# Recognition of FluMu gp41 by a helical minibinder

A methionine, its flexible side chain within reach of two binder helices, marked the middle of the site on Mu-like prophage FluMu protein gp41. Around it lay a largely nonpolar helical surface and a loop containing a proline and a serine. Computation supplied every structure here and every verdict on whether an edit strengthened, weakened or maintained binding; nothing was measured.

Target sequence: MKVKLEKALTTTGGEVKEVEFDFNKLKGSDLIAAEKEVRVMGDQTPSVFLSMNFQAIVAAKLIGIPVDDILDLPATDFRNIVFPVANFLLS

Starting minibinder, 94 residues: SPEEDEAARRYLIKIILAAVKQAIQRRRATGDVPGYRRWLRIDLEYILRNARIFASPAVARLIERLIDEALATAAKDDLGGLDRIAARLERMLS

Modelled complex:
């Protein structure tokens, strides 16, 4: 899954305006850790898969960047990042 | 753009469907009527806030109507009604 961005993200491979998600790389432990992190952020959404904060944490894991870099994206970039993650989580 | 608007619509309907299905499952598993209604309300209000931020006004109005229907149905503890809402949402995604 490829996602194009208006604002570049800084990754270990450099500045990018496109990211690709490989959901096959996610482990159950990644989702458990993401749930702990989203609750530390103060997000009380009862169904965690529905939380955009949770979806952003999972996206950040897949890209290999801090979640704050995703949260700081313009709104359109942010939704284009979290929508595919949510779709995967709820498939 | 129309493509982005359709993507937002599908995302939001999918999230509402998941919330409704989880509420039905929770109600059936626990019998805790006040609990499942409160959790569903919190989930759906969060979804509506996101719709207003990230979707077009037309999509946000659709999402609000779907949420209002689900909450009214849950307020009556009408599980058959919630099952029918879920089935309708599935058809909207197919």
């Amino acid at each position: 899954m490829k996602v194009k961005l208006e604002k570049a993200l800084t990754t270990t491979g450099g500045e990018v305006k496109e990211v690709e998600f490989d959901f096959n790389k996610l482990k159950g432990s990644d989702l458990i850790a993401a749930e702990k992190e989203v609750r530390v952020m103060g997000d009380q959404t009862p169904s965690v898969f529905l939380s955009m904060n949770f979806q952003a944490i999972v996206a950040a894991k897949l890209i290999g960047i801090p979640v704050d870099d995703i949260l700081d994206l313009p709104a359109t970039d942010f939704r284009n990042i979290v929508f595919p993650v949510a779709n995967f989580l709820l498939s | 753009s129309p493509e982005e608007d359709e993507a937002a619509r599908r995302y939001l309907i999918k999230i509402i469907l998941a919330a409704v299905k989880q509420a039905i499952q929770r109600r059936r598993a626990t019998g805790d009527v006040p609990g499942y209604r409160r959790w569903l309300r919190i989930d759906l209000e969060y979804i509506l806030r996101n719709a207003r931020i990230f979707a077009s006004p037309a999509v946000a109005r659709l999402i609000e109507r779907l949420i209002d229907e689900a909450l009214a149905t849950a307020a009556k503890d009408d599980l058959g009604g919630l099952d029918r809402i879920a089935a309708r949402l599935e058809r909207m995604l197919s």

That methionine was the target's Met52. Binder helix 1 lay against target Phe83, Ala86 and Leu90, while helix 2 ran from the target's Pro46 loop to its Phe78 and Arg79. Each round edited the binder that ranked best so far, called the incumbent, and compared the variant with it.

## Round 1

Binder Ile15 to Trp, in helix 1, was paired with Phe54 to Ile, in helix 2. The isoleucine had touched target Leu50 and Leu90; the phenylalanine had rested on target Met52, Ala75 and Phe78, its backbone hydrogen-bonded to Arg79. Following these edits, predicted binding was greatly reduced, and the incumbent stayed. No reliable complex emerged, so crowding by tryptophan could not be distinguished from loss of the phenyl ring.

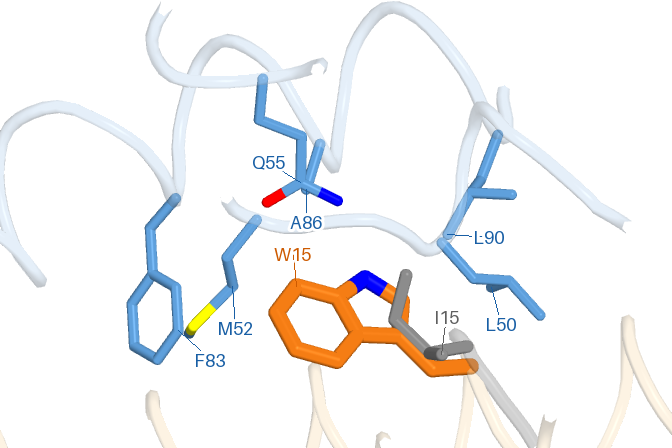
Ile15 to Trp, with the old side chain gray, the new one orange, and target residues including Leu50 and Leu90 blue. In every panel, a dashed line is a polar contact in that particular model; the description keeps to bonds found in a majority of the models.

## Round 2

Binder Tyr11 to Gln replaced a helix 1 residue that contacted target Met52, Phe83 and Ala86 and hydrogen-bonded to Gln55. The model expected binding to fall, and the edit was dropped. The variant's placement was uncertain, but glutamine probably lacked the ring's broad packing surface.

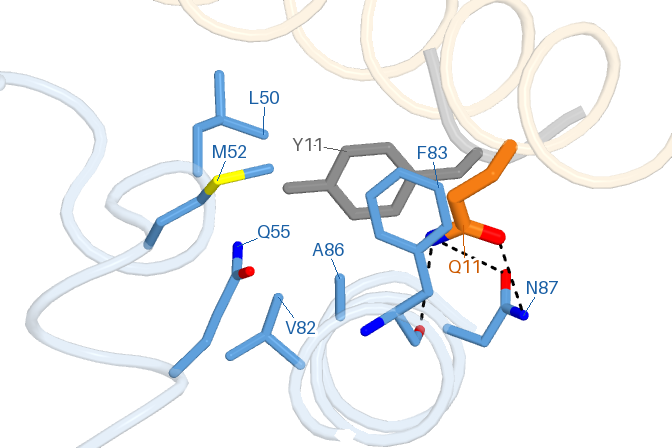
Tyr11 to Gln, with target Met52, Gln55 and Phe83.

## Round 3

Binder Tyr11 to Arg put a positive charge where the ring had met target Met52, Gln55, Phe83 and Ala86. As I read the prediction, this was a large loss for binding, and tyrosine stayed. The binder could not be placed with confidence, perhaps because burying a charge among nonpolar groups is costly.

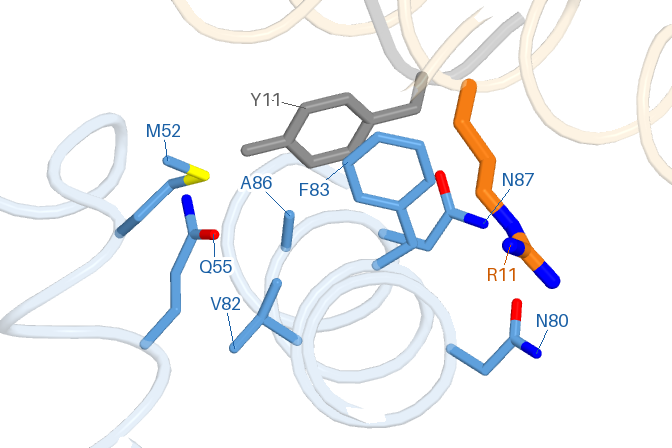
Tyr11 to Arg, with target Met52, Phe83 and Ala86.

## Round 4

Binder Ile42 to Leu moved the branch point of a helix 2 side chain lying on target Pro46. The computed affinity roughly equalled that of the incumbent, which was retained. Leucine met the same proline, suggesting that this contact was undemanding about shape.

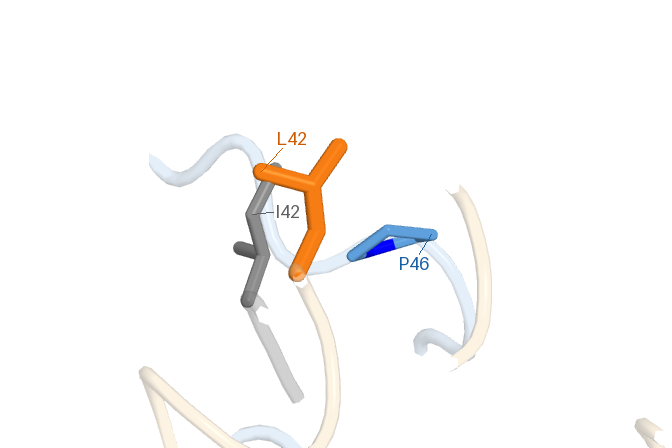
Ile42 to Leu, with target Pro46.

## Round 5

Binder Phe54 to Arg removed the ring that covered target Met52, Ala75 and Phe78. Following this edit, modelled binding was sharply reduced, and the incumbent stood. No dependable structure resulted. Arginine was plausibly ill suited both to the nonpolar patch and to the like charge of target Arg79.

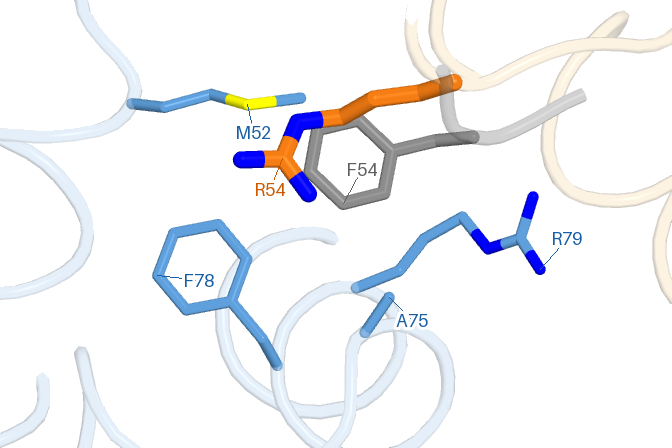
Phe54 to Arg, with target Met52, Ala75, Phe78 and Arg79.

## Round 6

Binder Ile15 to Leu came with Tyr46 to Gln. The isoleucine had contacted target Leu50 and Leu90, while the tyrosine, in helix 2, had leaned on target Ser51 and hydrogen-bonded to the Met52 backbone. For this pair, the model expected binding to rise, and both edits entered the incumbent.

Leucine kept only target Leu50, glutamine just grazed target Thr45, and binder Lys14 lost its packing against target Leu90. These sparser contacts did not explain the gain, and neither edit could be credited separately.

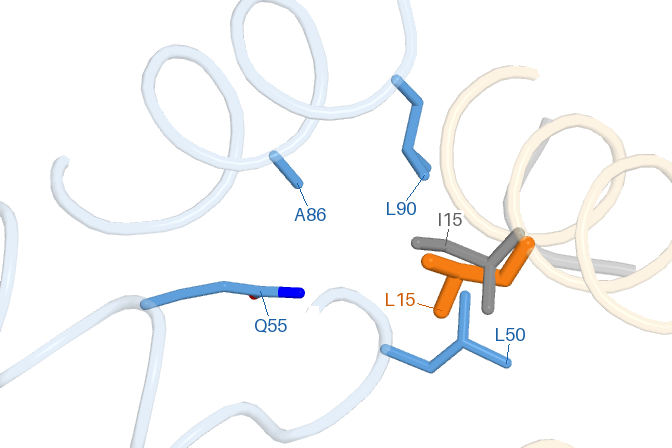
Ile15 to Leu, with target Leu50 and Leu90.

## Round 7

Binder Lys14 to Thr shortened a helix 1 residue that hydrogen-bonded to target Asn87. I took the prediction as a non-event for binding, and lysine stayed. Threonine scarcely reached target Asn87 and Leu90, so the lysine's bond was probably worth little, as is common where water competes.

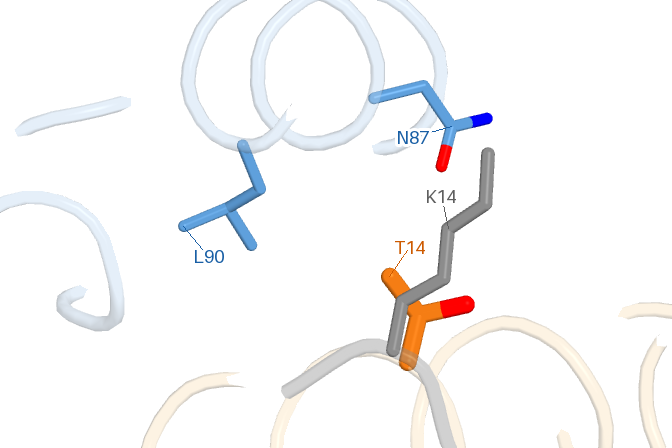
Lys14 to Thr, with target Asn87 and Leu90.

## Round 8

Binder Leu15 to His introduced a small polar ring where leucine had touched target Leu50. The predicted affinity about matched the incumbent's, and the edit was not kept. Histidine contacted target Leu50 and Leu90 and hydrogen-bonded to Gln55, while binder Gln46 bonded to target Thr45. These additions may have been offset by lost packing of binder Glu4 on target Arg79 and binder Asp43 on target Ser47.

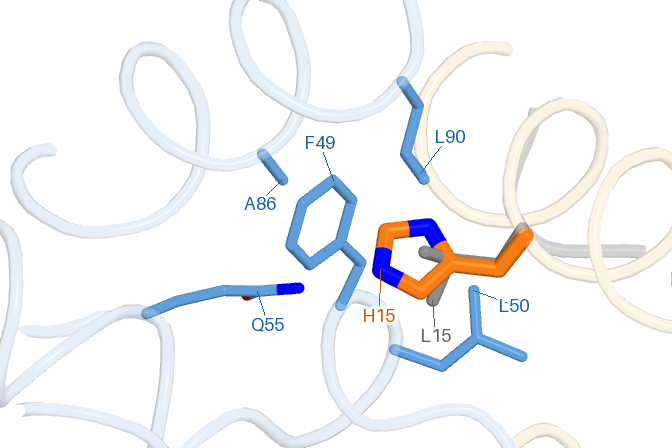
Leu15 to His, with target Leu50, Gln55 and Leu90.

## Round 9

Binder Gln46 to Asn shortened an amide side chain that only brushed target Thr45. The model expected binding to hold, and glutamine remained. Asparagine formed a hydrogen bond to that threonine, which presumably did little more than replace bonds to water.

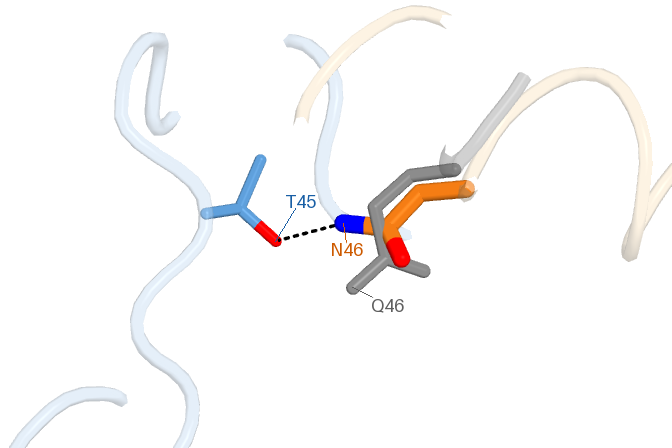
Gln46 to Asn, with target Thr45.

## Round 10

Binder Leu15 to Gln substituted an amide for the hydrocarbon against target Leu50. Following this edit, computed binding was essentially unaltered, as was the incumbent. Glutamine preserved the contact; binder Gln46 gained packing and a hydrogen bond with target Thr45, while binder Asp43 lost packing on target Ser47. Position 15 apparently tolerated polarity at moderate size.

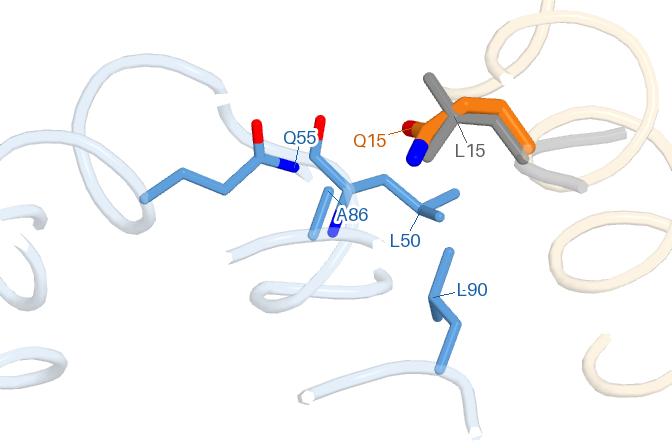
Leu15 to Gln, with target Leu50, Gln55 and Leu90.

## Round 11

Binder Ile42 to Tyr accompanied Phe54 to Asn. The isoleucine had lain on target Pro46, the phenylalanine on target Met52 and Phe78. In my reading, the pair was a predicted loss for binding, and it was set aside. Tyrosine still met the proline, but asparagine hardly reached target Met52 and Arg79, and binder Tyr11 lost Met52 too. Uncovering the methionine was a plausible cause, although neither edit was isolated.

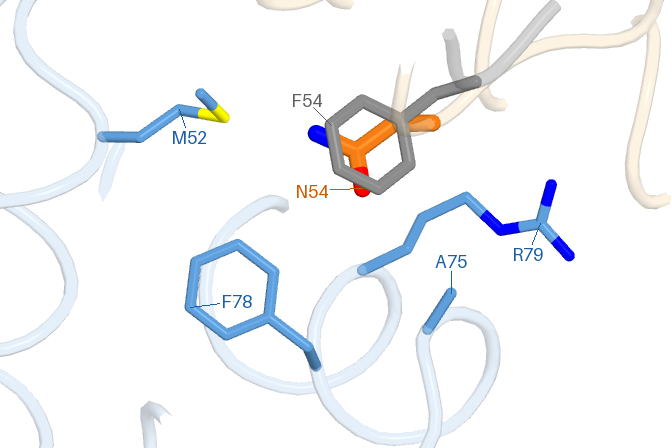
Phe54 to Asn, with target Met52, Phe78 and Arg79.

## Round 12

Binder Asp43 to Glu lengthened a helix 2 residue that nestled against target Pro46, Ser47 and Leu50, hydrogen-bonding to the serine's backbone and side chain. The expected affinity trailed that of the incumbent, so aspartate stayed. Glutamate retained only the proline contact and the backbone bond. With charge unchanged, the extra methylene probably spoiled the fit to the loop.

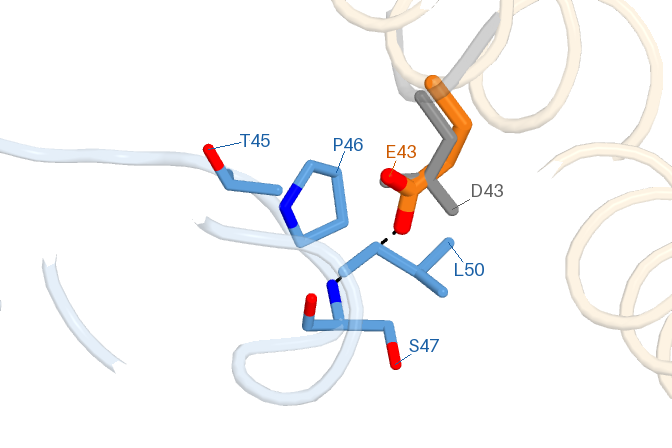
Asp43 to Glu, with target Pro46, Ser47 and Leu50.

## Round 13

Binder Tyr11 to Arg recurred, now alongside Leu15 and Gln46; the tyrosine had still engaged target Met52, Gln55, Phe83 and Ala86. Following the edit, predicted binding was severely reduced, and the incumbent remained. Again no trustworthy complex appeared, suggesting that the mismatch persisted in this background.

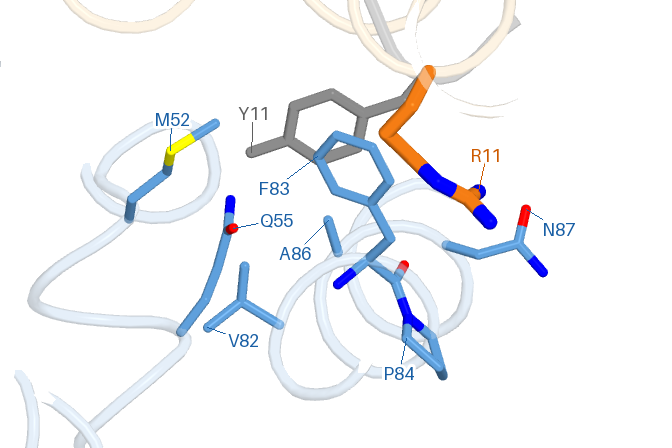
Tyr11 to Arg, with target Met52, Gln55 and Phe83.

## Round 14

Binder Tyr11 to Lys was combined with Leu12 to Phe in helix 1. The tyrosine had spanned target Met52, Gln55, Phe83 and Ala86, whereas the leucine had no lasting target contact. The model expected binding to fall, and the pair was discarded.

Both new residues touched target Phe83, and lysine hydrogen-bonded to target Asn87, while binder Glu4 stopped packing on target Arg79. Losing the tyrosine's wider reach was a likely cause, given the other substitutions there.

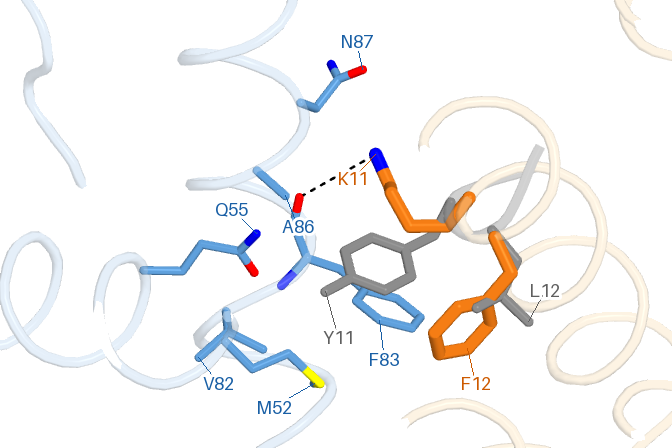
Tyr11 to Lys and Leu12 to Phe, with target Met52, Phe83 and Asn87.

## Round 15

Binder Trp39 to Asp exchanged a bulky helix 2 ring, resting on target Pro46, for a small acid. To my eye, this was a computed gain for binding, and it joined the incumbent. Aspartate kept the proline contact, and binder Gln46 hydrogen-bonded to target Thr45. That bond had also appeared in neutral variants, so the contacts left the improvement unexplained.

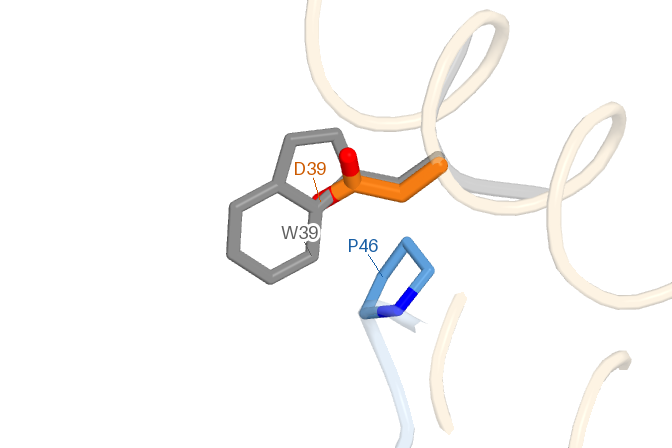
Trp39 to Asp, with target Pro46.

## Round 16

Binder Lys14 to Met removed the charged group that hydrogen-bonded to target Asn87. The modelled affinity exceeded that of the incumbent, and the edit was carried forward. Methionine lay across target Ala86, Asn87 and Leu90. It seemingly combined the reach that threonine lacked with a nonpolar tip easier to bury than lysine's.

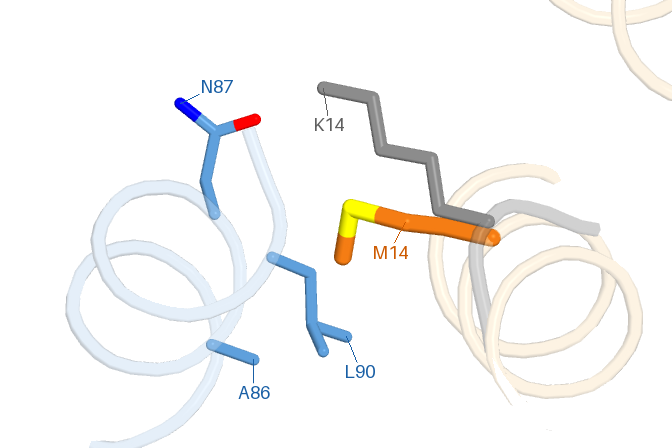
Lys14 to Met, with target Ala86, Asn87 and Leu90.

## Round 17

Binder Leu15 to Phe and Asp39 to Val replaced residues touching target Leu50 and Pro46, respectively. Following these edits, expected binding was greatly reduced, and neither was kept.

Phenylalanine contacted target Leu50, Phe83, Ala86 and Leu90, while valine merely skimmed the loop. Binder Tyr11 traded target Met52 for Pro84 and Asn87, binder Leu12 gained target Phe83 as binder Ala7 lost it, and binder Glu4 lost packing on target Arg79. Helix 1 may have been displaced, though either edit could have contributed.

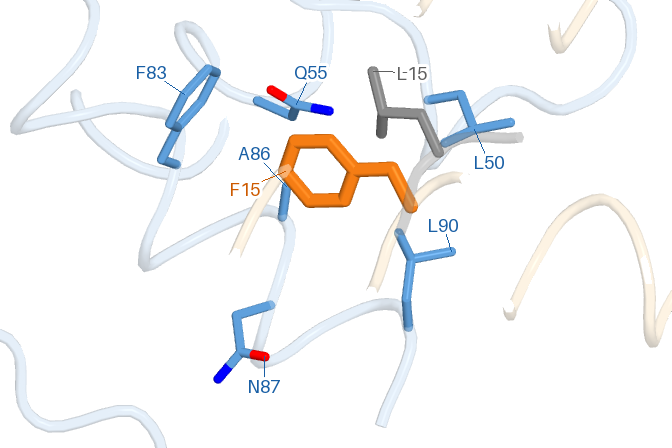
Leu15 to Phe, with target Leu50, Phe83, Ala86 and Leu90.

## Round 18

Binder Leu12 to Phe, this time alone, enlarged a residue with no persistent target contact. The model expected binding to rise substantially, and the variant became the incumbent. The ring reached target Met52; binder Gln22 gained a hydrogen bond to target Ser47, while binder Glu4 lost packing on target Arg79.

Fuller burial of the methionine probably helped. Beside binder Lys11 in round 14, the same ring had met target Phe83 instead, so its value may have depended on its neighbours.

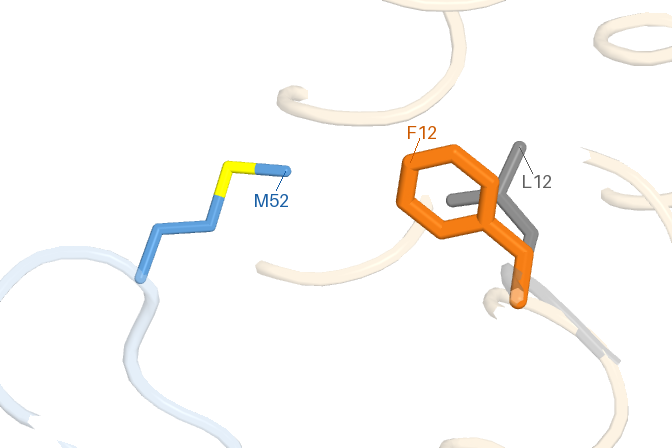
Leu12 to Phe, with target Met52.

## Round 19

Binder Phe54 to Met put a flexible chain at the position that contacted target Met52, Ala75 and Phe78 and made a backbone hydrogen bond to Arg79. I read the prediction as a loss for binding, and phenylalanine stayed. Methionine touched target Met52, Phe78 and Arg79, but the Ala75 contact and the bond were gone. Nonpolar character alone apparently could not replace the rigid ring.

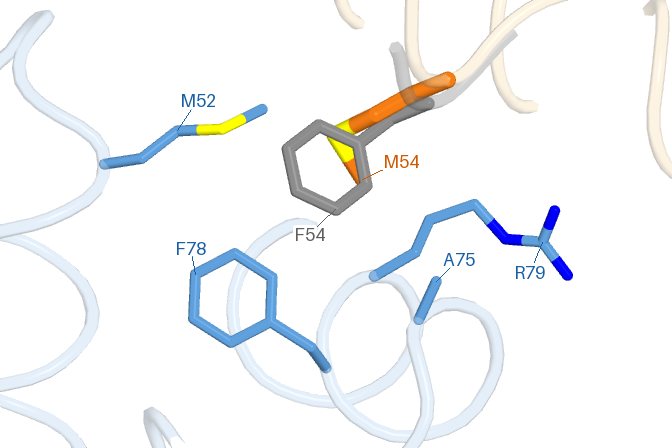
Phe54 to Met, with target Met52, Ala75, Phe78 and Arg79.

## The final design and the target's preferences

The best design came from round 18 and carried Leu12 to Phe, Lys14 to Met, Ile15 to Leu, Trp39 to Asp and Tyr46 to Gln. Its predicted binding ranked far above that of the start, and its interface was modelled with confidence.

Final sequence: SPEEDEAARRYFIMLILAAVKQAIQRRRATGDVPGYRRDLRIDLEQILRNARIFASPAVARLIERLIDEALATAAKDDLGGLDRIAARLERMLS

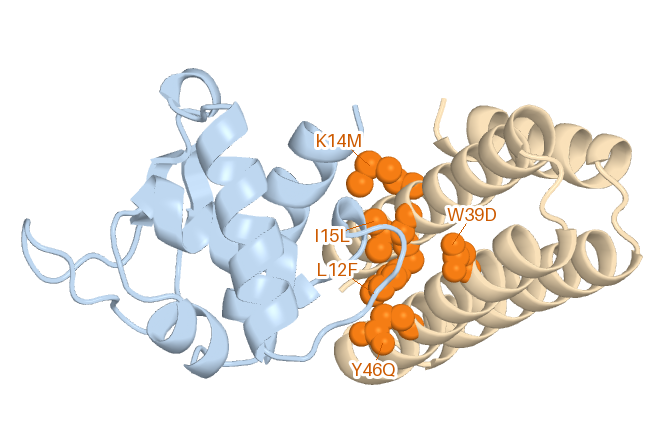
The final complex, with the target pale blue, the binder pale orange, and side chains differing from the start as orange spheres.

The predictions favored aromatic rings around target Met52, supplied by binder Tyr11, Phe12 and Phe54, with the tyrosine also hydrogen-bonding to target Gln55. They preferred a long nonpolar side chain at binder position 14, facing target Ala86 and Leu90. At the target's Pro46 and Ser47, they favored short acids on the binder: aspartate over glutamate at 43 and over tryptophan at 39.

Other binder positions allowed latitude: leucine, histidine or glutamine at 15, isoleucine or leucine at 42, and either amide at 46. Added hydrogen bonds did not reliably improve predicted binding. Large rings at 15 were suspect, though tested only in paired edits. The clearest things to avoid were lengthening binder Asp43 and giving up the rings at 11 and 54, above all for arginine.